# Minibinder variants against the DOMON domain of Y73F4A.2

Target, the DOMON domain of *Caenorhabditis elegans* protein Y73F4A.2: SDFEVYWRFANNSINMQFMNTDIKNNEWTGVGFGDDKNNFVGVFFMVSNNQVTVRTGSTTQHGPPTFTQSGTNTASVSTQALNYFPEDKTMSAVVQIPIQFNGRSLQSCQKWRFVKSG

Starting minibinder, 69 residues: LNLKDSDLENPAAYVLARVTDKDGKVKEIKADIYYNAKQDFIWVEFDEEFPAGEWRLDIDVSKAILLNQ

Predicted starting complex, target first:
Amino acid sequence: SDFEVYWRFANNSINMQFMNTDIKNNEWTGVGFGDDKNNFVGVFFMVSNNQVTVRTGSTTQHGPPTFTQSGTNTASVSTQALNYFPEDKTMSAVVQIPIQFNGRSLQSCQKWRFVKSG
Amino acid sequence: LNLKDSDLENPAAYVLARVTDKDGKVKEIKADIYYNAKQDFIWVEFDEEFPAGEWRLDIDVSKAILLNQ
Repeated sequence: SDFEVYWRFANNSINMQFMNTDIKNNEWTGVGFGDDKNNFVGVFFMVSNNQVTVRTGSTTQHGPPTFTQSGTNTASVSTQALNYFPEDKTMSAVVQIPIQFNGRSLQSCQKWRFVKSG
Repeated sequence: LNLKDSDLENPAAYVLARVTDKDGKVKEIKADIYYNAKQDFIWVEFDEEFPAGEWRLDIDVSKAILLNQ
């Protein structure tokens, strides 16, 4: 049930290596950003058919995420690697998240929130 | 870990996460854990801004401390 996340700010982006070591096939996990306790925007990693896909979205408070439509704000998040290791219940992702993300500046004063199903 | 459903203002648990800077210095930061029993997911929420620069975060949810709510 472990989040292991490495990040670095560079080139107007957050370069992030995100790993979750307690995620089963057909579950999801992710990270959210906001300066407002009730509204976060985020990057979510969906595990299905032993593969990881990336969605962007938002949440209000501690509710379920609302995902953006395919082909919209997901184009602003670059993926460099997506892996799932089912025997280890482990996914990993290497992504670049622009600091101007889903109508929000991630450059400063951002609180972070992490999520997983299951 | 047996998390009870939580509401918007009352976390189900808390955990001490580890944040390690590029020089290997470790700092513990408290995070609150909220559980949505209806849809079976957790949020791990930090009350602080995360530092700019280059950092590693480790959260071990199995070490969370359950709260009476």

The site centers on two target strands. Binder residues 40–46 pair through their backbone with target Trp112–Gly118, and binder residues 53–59 with target Phe3–Phe9. Target Phe3, Trp7, Trp112 and Phe114 provide an aromatic surface, and a target loop carrying His62 and Pro64 flanks the site. All structures and outcomes are computational predictions, untested by experiment.

Each variant mutates the current lead, initially the starting binder, and is compared with it.

## E49P+F50I

In a binder loop, Glu49 touches target Cys109, and Phe50 rests against target Trp7 and Trp112. Predicted affinity rises, and this variant becomes the current lead. Both new residues keep those contacts, while Ile50 also reaches target Phe9 and Phe33 and forms a backbone hydrogen bond with target Gln110. A stiffer loop may seat the branched side chain more snugly, although neither mutation is tested alone.

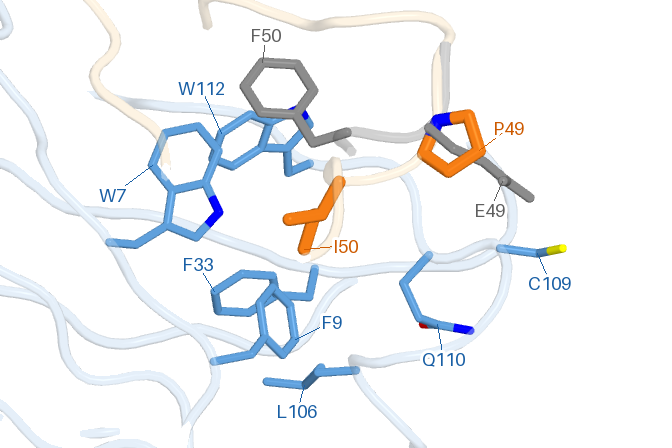
E49P+F50I near target Trp7, Phe9, Phe33, Cys109 and Trp112, with old side chains gray, new ones orange and target residues blue. Each close-up shows one of several predicted models, with close polar atoms joined by dashes; the discussion ignores those that don't recur across predictions.

## V44I+L57M

Binder strand residues Val44 and Leu57 pair with target Phe114 and Val5, respectively, and the leucine contacts target Trp7, Trp112 and Phe114. The variant is predicted to bind slightly worse and is dropped. Ile44 adds side-chain contact with target Phe3 and Phe114, and Met57 keeps leucine's partners. Added bulk or methionine's flexibility could carry a small cost.

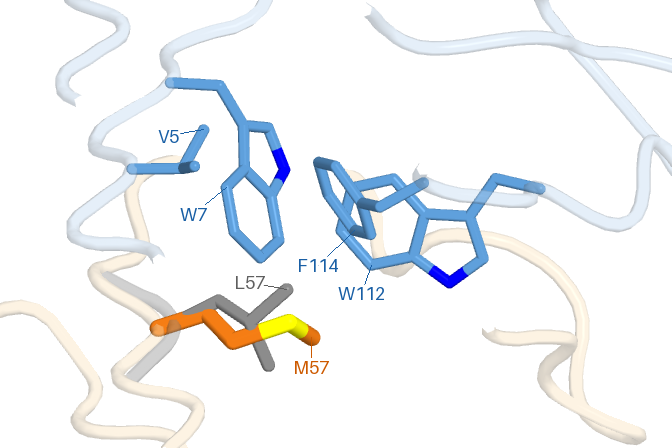
L57M beside target Val5, Trp7, Trp112 and Phe114.

## P49A+W55Y

Binder Pro49 touches target Cys109, while strand residue Trp55 meets target Trp7 through both backbone and side chain. Predicted affinity is essentially unchanged, so the current lead stands. Ala49 trades the cysteine contact for backbone hydrogen bonds to target Gln110 and Trp112, and Tyr55 preserves tryptophan's interactions. Proline thus appears dispensable here.

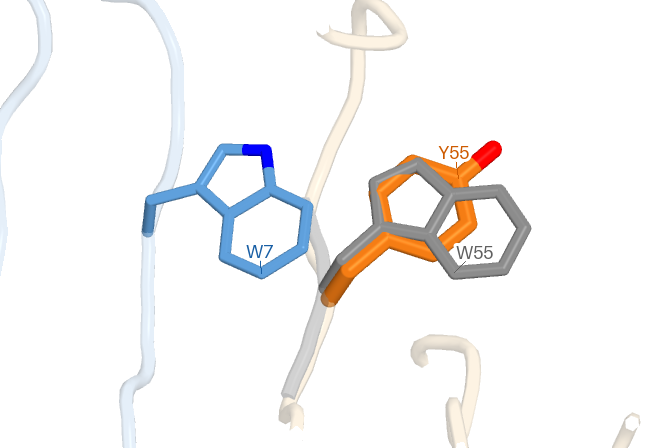
W55Y beside target Trp7.

## R56H

Binder Arg56 forms a salt bridge across the paired strands to target Glu4. Predicted affinity probably falls, and arginine stays. His56 lies against target Tyr6 and makes no salt bridge. If the decline is real, it may reflect a shorter, mostly neutral side chain being a poorer partner for the acidic end of this target strand.

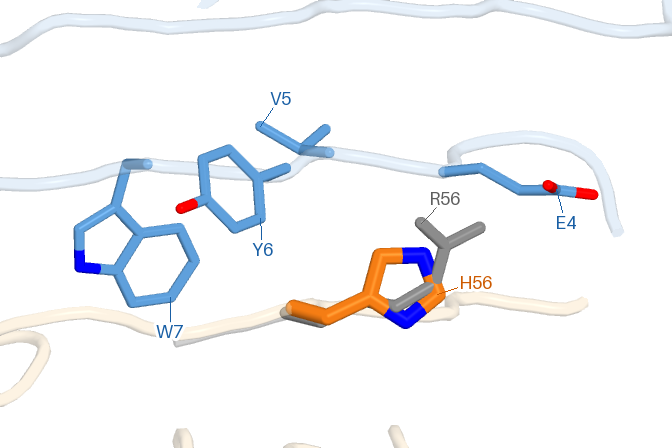
R56H opposite target Glu4, Val5, Tyr6 and Trp7.

## F46L+W55Y

Binder Phe46 pairs with the backbone of target Trp112 and contacts both that residue and target Phe114; binder Trp55 adjoins target Trp7. The variant is predicted to bind about as well and is not adopted. Leu46 loses the packing against Trp112 but keeps the rest, and Tyr55 still meets Trp7. Somewhat smaller side chains seem adequate when strand pairing survives.

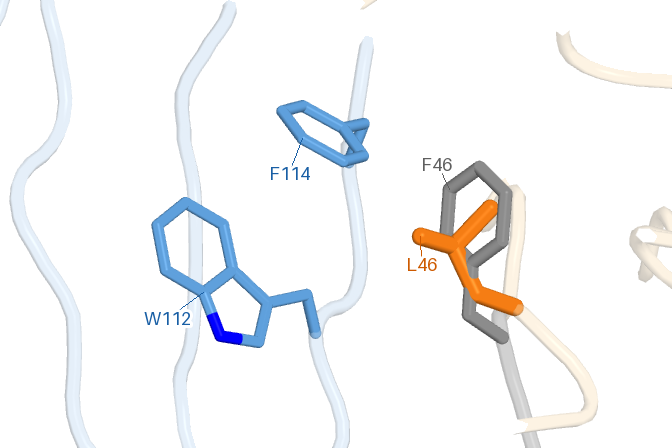
F46L beside target Trp112 and Phe114.

## P51F

Binder loop residue Pro51 touches target Trp7 and Trp112, and its backbone hydrogen-bonds to the former. Predicted affinity holds level, and proline is retained. Phe51 keeps the hydrogen bond and the Trp112 contact but no longer rests against Trp7. The larger ring apparently finds no additional surface to cover.

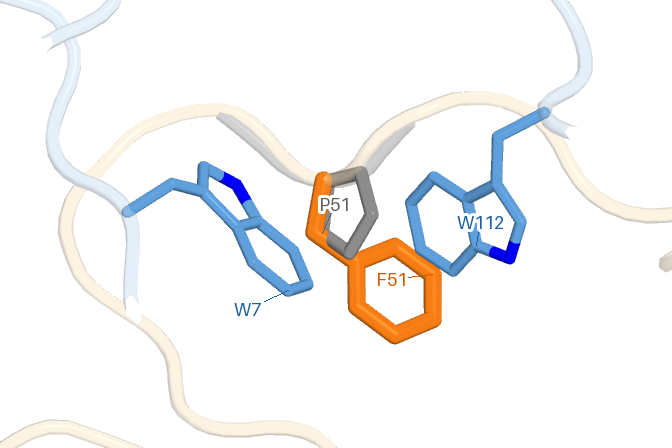
P51F near target Trp7 and Trp112.

## E54I

From a binder loop, Glu54 hydrogen-bonds to target Tyr6 and lies against it and target Arg8. The mutation is predicted to weaken binding and is discarded. Ile54 leaves both partners and instead meets target Trp7 through packing and a backbone hydrogen bond. Glutamate likely suits this spot because its carboxylate can accept a hydrogen bond and complement the nearby arginine, which isoleucine's side chain cannot.

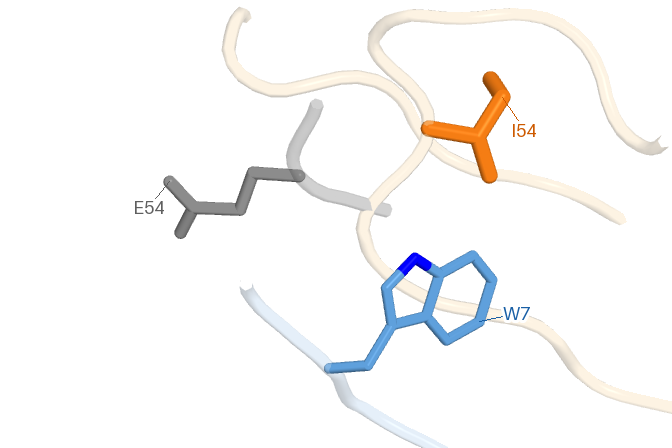
E54I near target Trp7, with the old binder superimposed on the new pose.

## I42L+W55Y

Binder Ile42 and Trp55 make backbone and side-chain contact with target Lys116 and Trp7, respectively. There is no appreciable change in predicted affinity, and neither mutation is kept. Leu42 and Tyr55 reproduce these interactions, as might be expected of conservative replacements in paired strands.

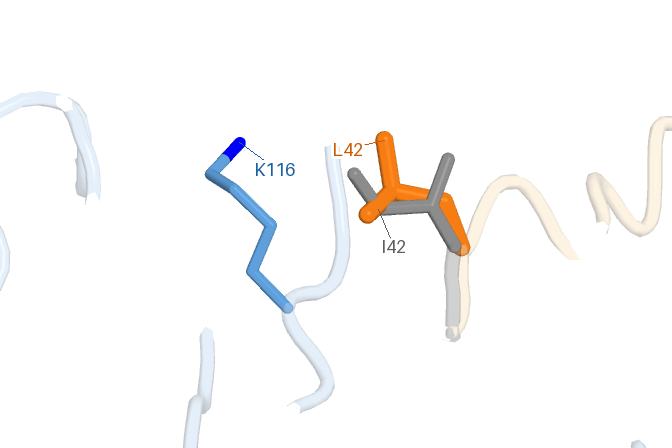
I42L beside target Lys116.

## F41I+E45D

Binder Phe41 contacts target Trp28, Gly63, Pro64 and Ser117. On the same strand, Glu45 hydrogen-bonds to target His62 and forms a salt bridge with target Arg113. Together the mutations are predicted to stabilize the complex slightly, and both enter the current lead. Ile41 touches only Trp28 and Pro64, while Asp45 preserves both polar interactions. Compact side chains may fit better beside the target loop, but their separate contributions are unresolved.

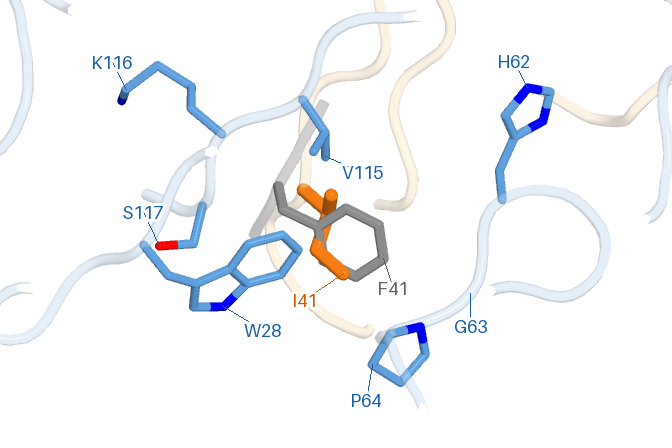
F41I among target Trp28, Gly63, Pro64 and Ser117.

## D40K+W55Y

Binder Asp40 pairs with and rests against target Gly118, as binder Trp55 does with target Trp7. Predicted binding stays much the same, leaving the current lead in place. Lys40 keeps only the backbone hydrogen bond, and Tyr55 retains both kinds of contact. Tolerance of a reversed charge suggests that position 40 works mainly through its backbone.

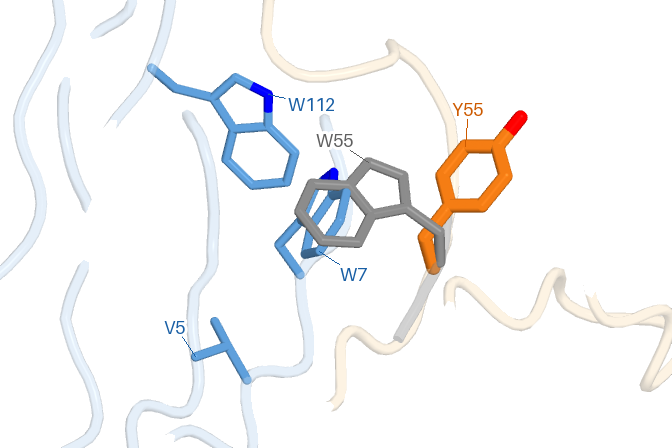
W55Y near target Val5, Trp7 and Trp112.

## L8P+A52P

In the binder's loops, Leu8 touches target Gln61 and makes a backbone hydrogen bond to target Lys37, while Ala52 only grazes target Phe9. The pair is predicted neither to strengthen nor to weaken binding and is set aside. Pro8 merely brushes target Gln61 and His62, and Pro52 remains peripheral. A new salt bridge between binder Asp32 and target Lys37 may offset the lost interactions.

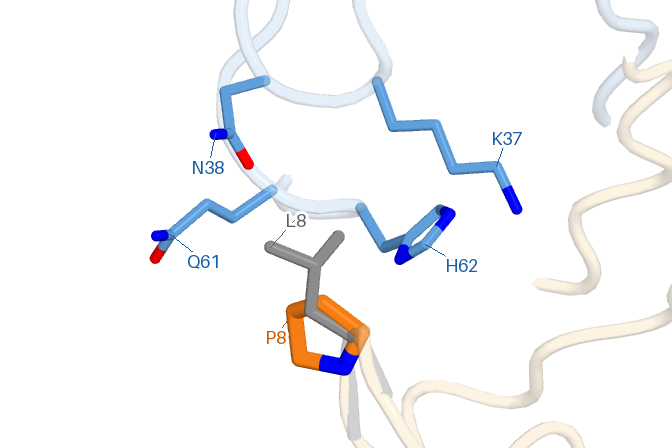
L8P near target Lys37, Asn38, Gln61 and His62.

## D40Q+A52W

Binder Asp40 sits against target Gly118, and binder Ala52 scarcely reaches target Phe9. The complex is predicted to be about equally stable, so the current lead remains. Gln40 keeps the backbone pairing, while Trp52 contacts target Phe9 and Gln107 and hydrogen-bonds to the latter's backbone. The contacts do not explain why these additions bring no benefit.

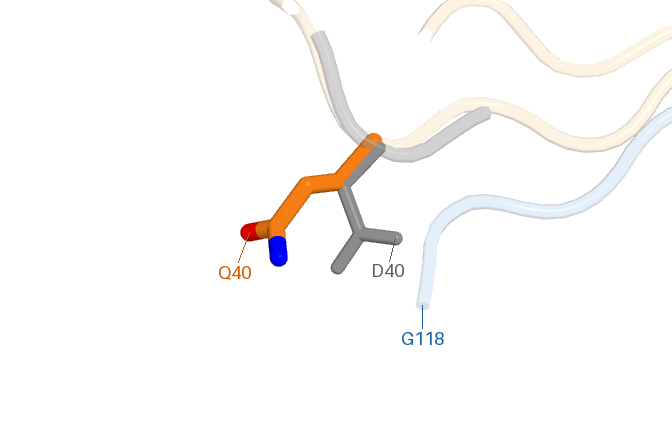
D40Q beside target Gly118.

## E9D

Binder loop residue Glu9 makes only marginal contact with target Lys37. Predicted affinity rises slightly, making this variant the current lead. Asp9 keeps the negative charge on a shorter side chain but has no persistent target partner, so direct contacts do not account for the gain.

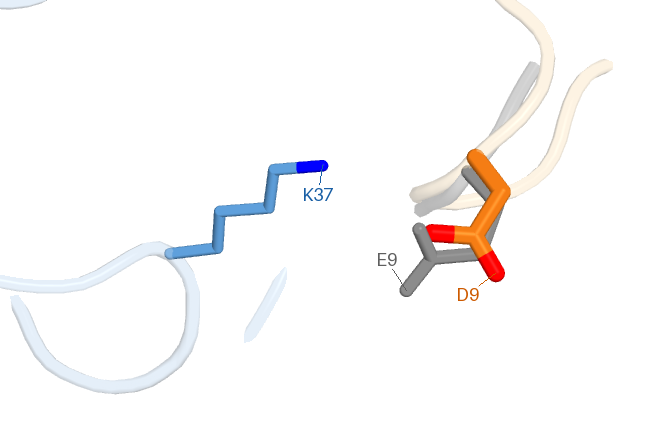
E9D near target Lys37.

## W55Y

In the current lead, Trp55 pairs with target Trp7 and lies against both it and target Trp112. On its own, this mutation leaves predicted affinity about level and is not carried forward. Tyr55 loses Trp112 but maintains both interactions with Trp7. In agreement with the combined variants, a smaller aromatic ring appears sufficient.

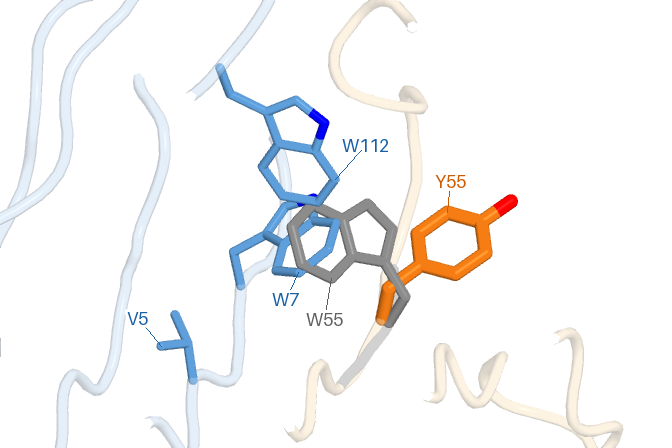
W55Y alongside target Val5, Trp7 and Trp112.

## I41Y+L57M

Binder Ile41 touches target Trp28 and Pro64, while binder Leu57 pairs with target Val5 and contacts target Trp112 and Phe114. The combination is predicted to destabilize the complex and is rejected. Tyr41 additionally reaches target Gly63 and Ser117, as phenylalanine did, and Met57 exchanges Trp112 for target Trp7. Either could be responsible, since a ring at 41 and methionine at 57 were each on the less favored side of an earlier comparison.

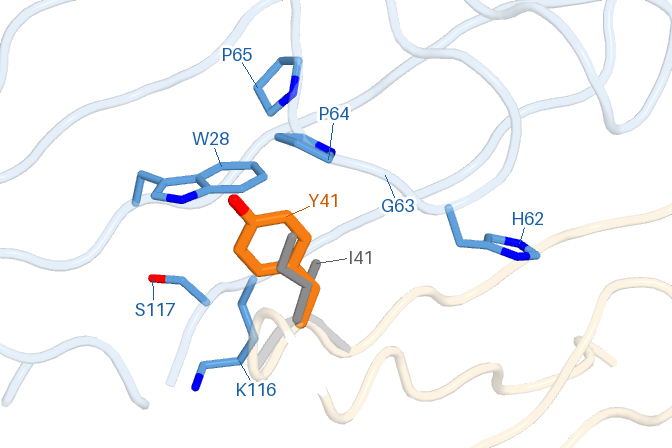
I41Y among target Trp28, Gly63, Pro64 and Ser117.

## D58Y

Binder strand residue Asp58 lies close to target Glu4, which is also negatively charged. Predicted affinity hardly moves, and aspartate stays. Tyr58 removes the like-charge pairing, rests against Glu4 and hydrogen-bonds to it. The original repulsion may be mild, perhaps because water screens it.

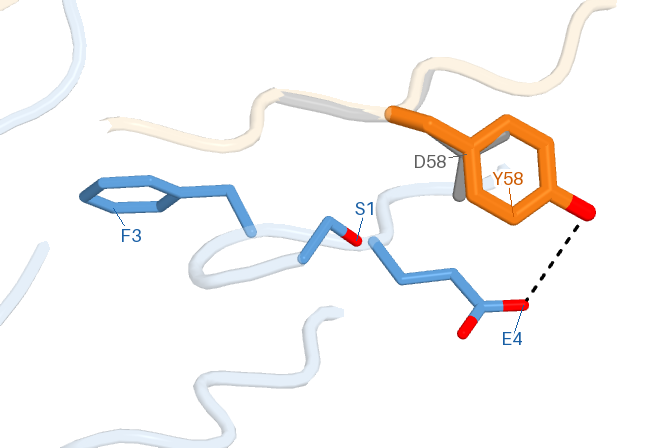
D58Y near target Ser1, Phe3 and Glu4.

## E9D+F41I+E45D+E49P+F50I

The best design overall carries these five mutations. It is predicted to bind far better than the starting binder, and its interface is modelled with confidence.

Final sequence: LNLKDSDLDNPAAYVLARVTDKDGKVKEIKADIYYNAKQDIIWVDFDEPIPAGEWRLDIDVSKAILLNQ

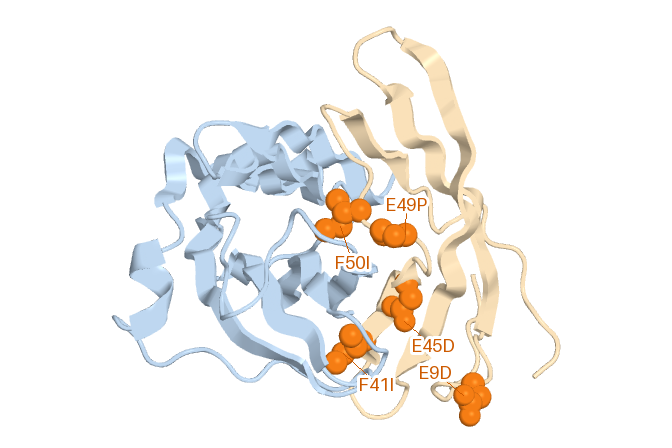
The final complex, with the target pale blue, the binder pale orange and side chains that differ from the start as orange spheres.

## What the target wants from a binder

The favored models pair binder positions 40, 42, 44 and 46 with one target strand, and 55, 57 and 59 with the other. Hydrophobic side chains at binder positions 44, 46, 50, 55, 57 and 59 cover the target's aromatic surface. The clearest predicted gain comes with isoleucine at 50 alongside proline at 49, though alanine also seems acceptable at 49. Leucine at 42 or 46 and tyrosine at 55 are tolerated.

Near the target loop, the predictions slightly favor the compact binder pair Ile41 and Asp45, with the acid engaging target His62 and Arg113. Binder Trp43 also contacts this region but is never varied. Facing target Glu4, Tyr6 and Arg8, they favor glutamate at 54 and probably arginine at 56, although the final model shows that arginine against Tyr6 without its earlier salt bridge.

The predictions argue against replacing binder Glu54 with a hydrophobic residue such as isoleucine, against methionine at 57 combined with either Ile44 or Tyr41, and tentatively against histidine at 56. Large aromatic residues at binder positions 51, 52 and 58 offer no predicted advantage, even where they add contacts.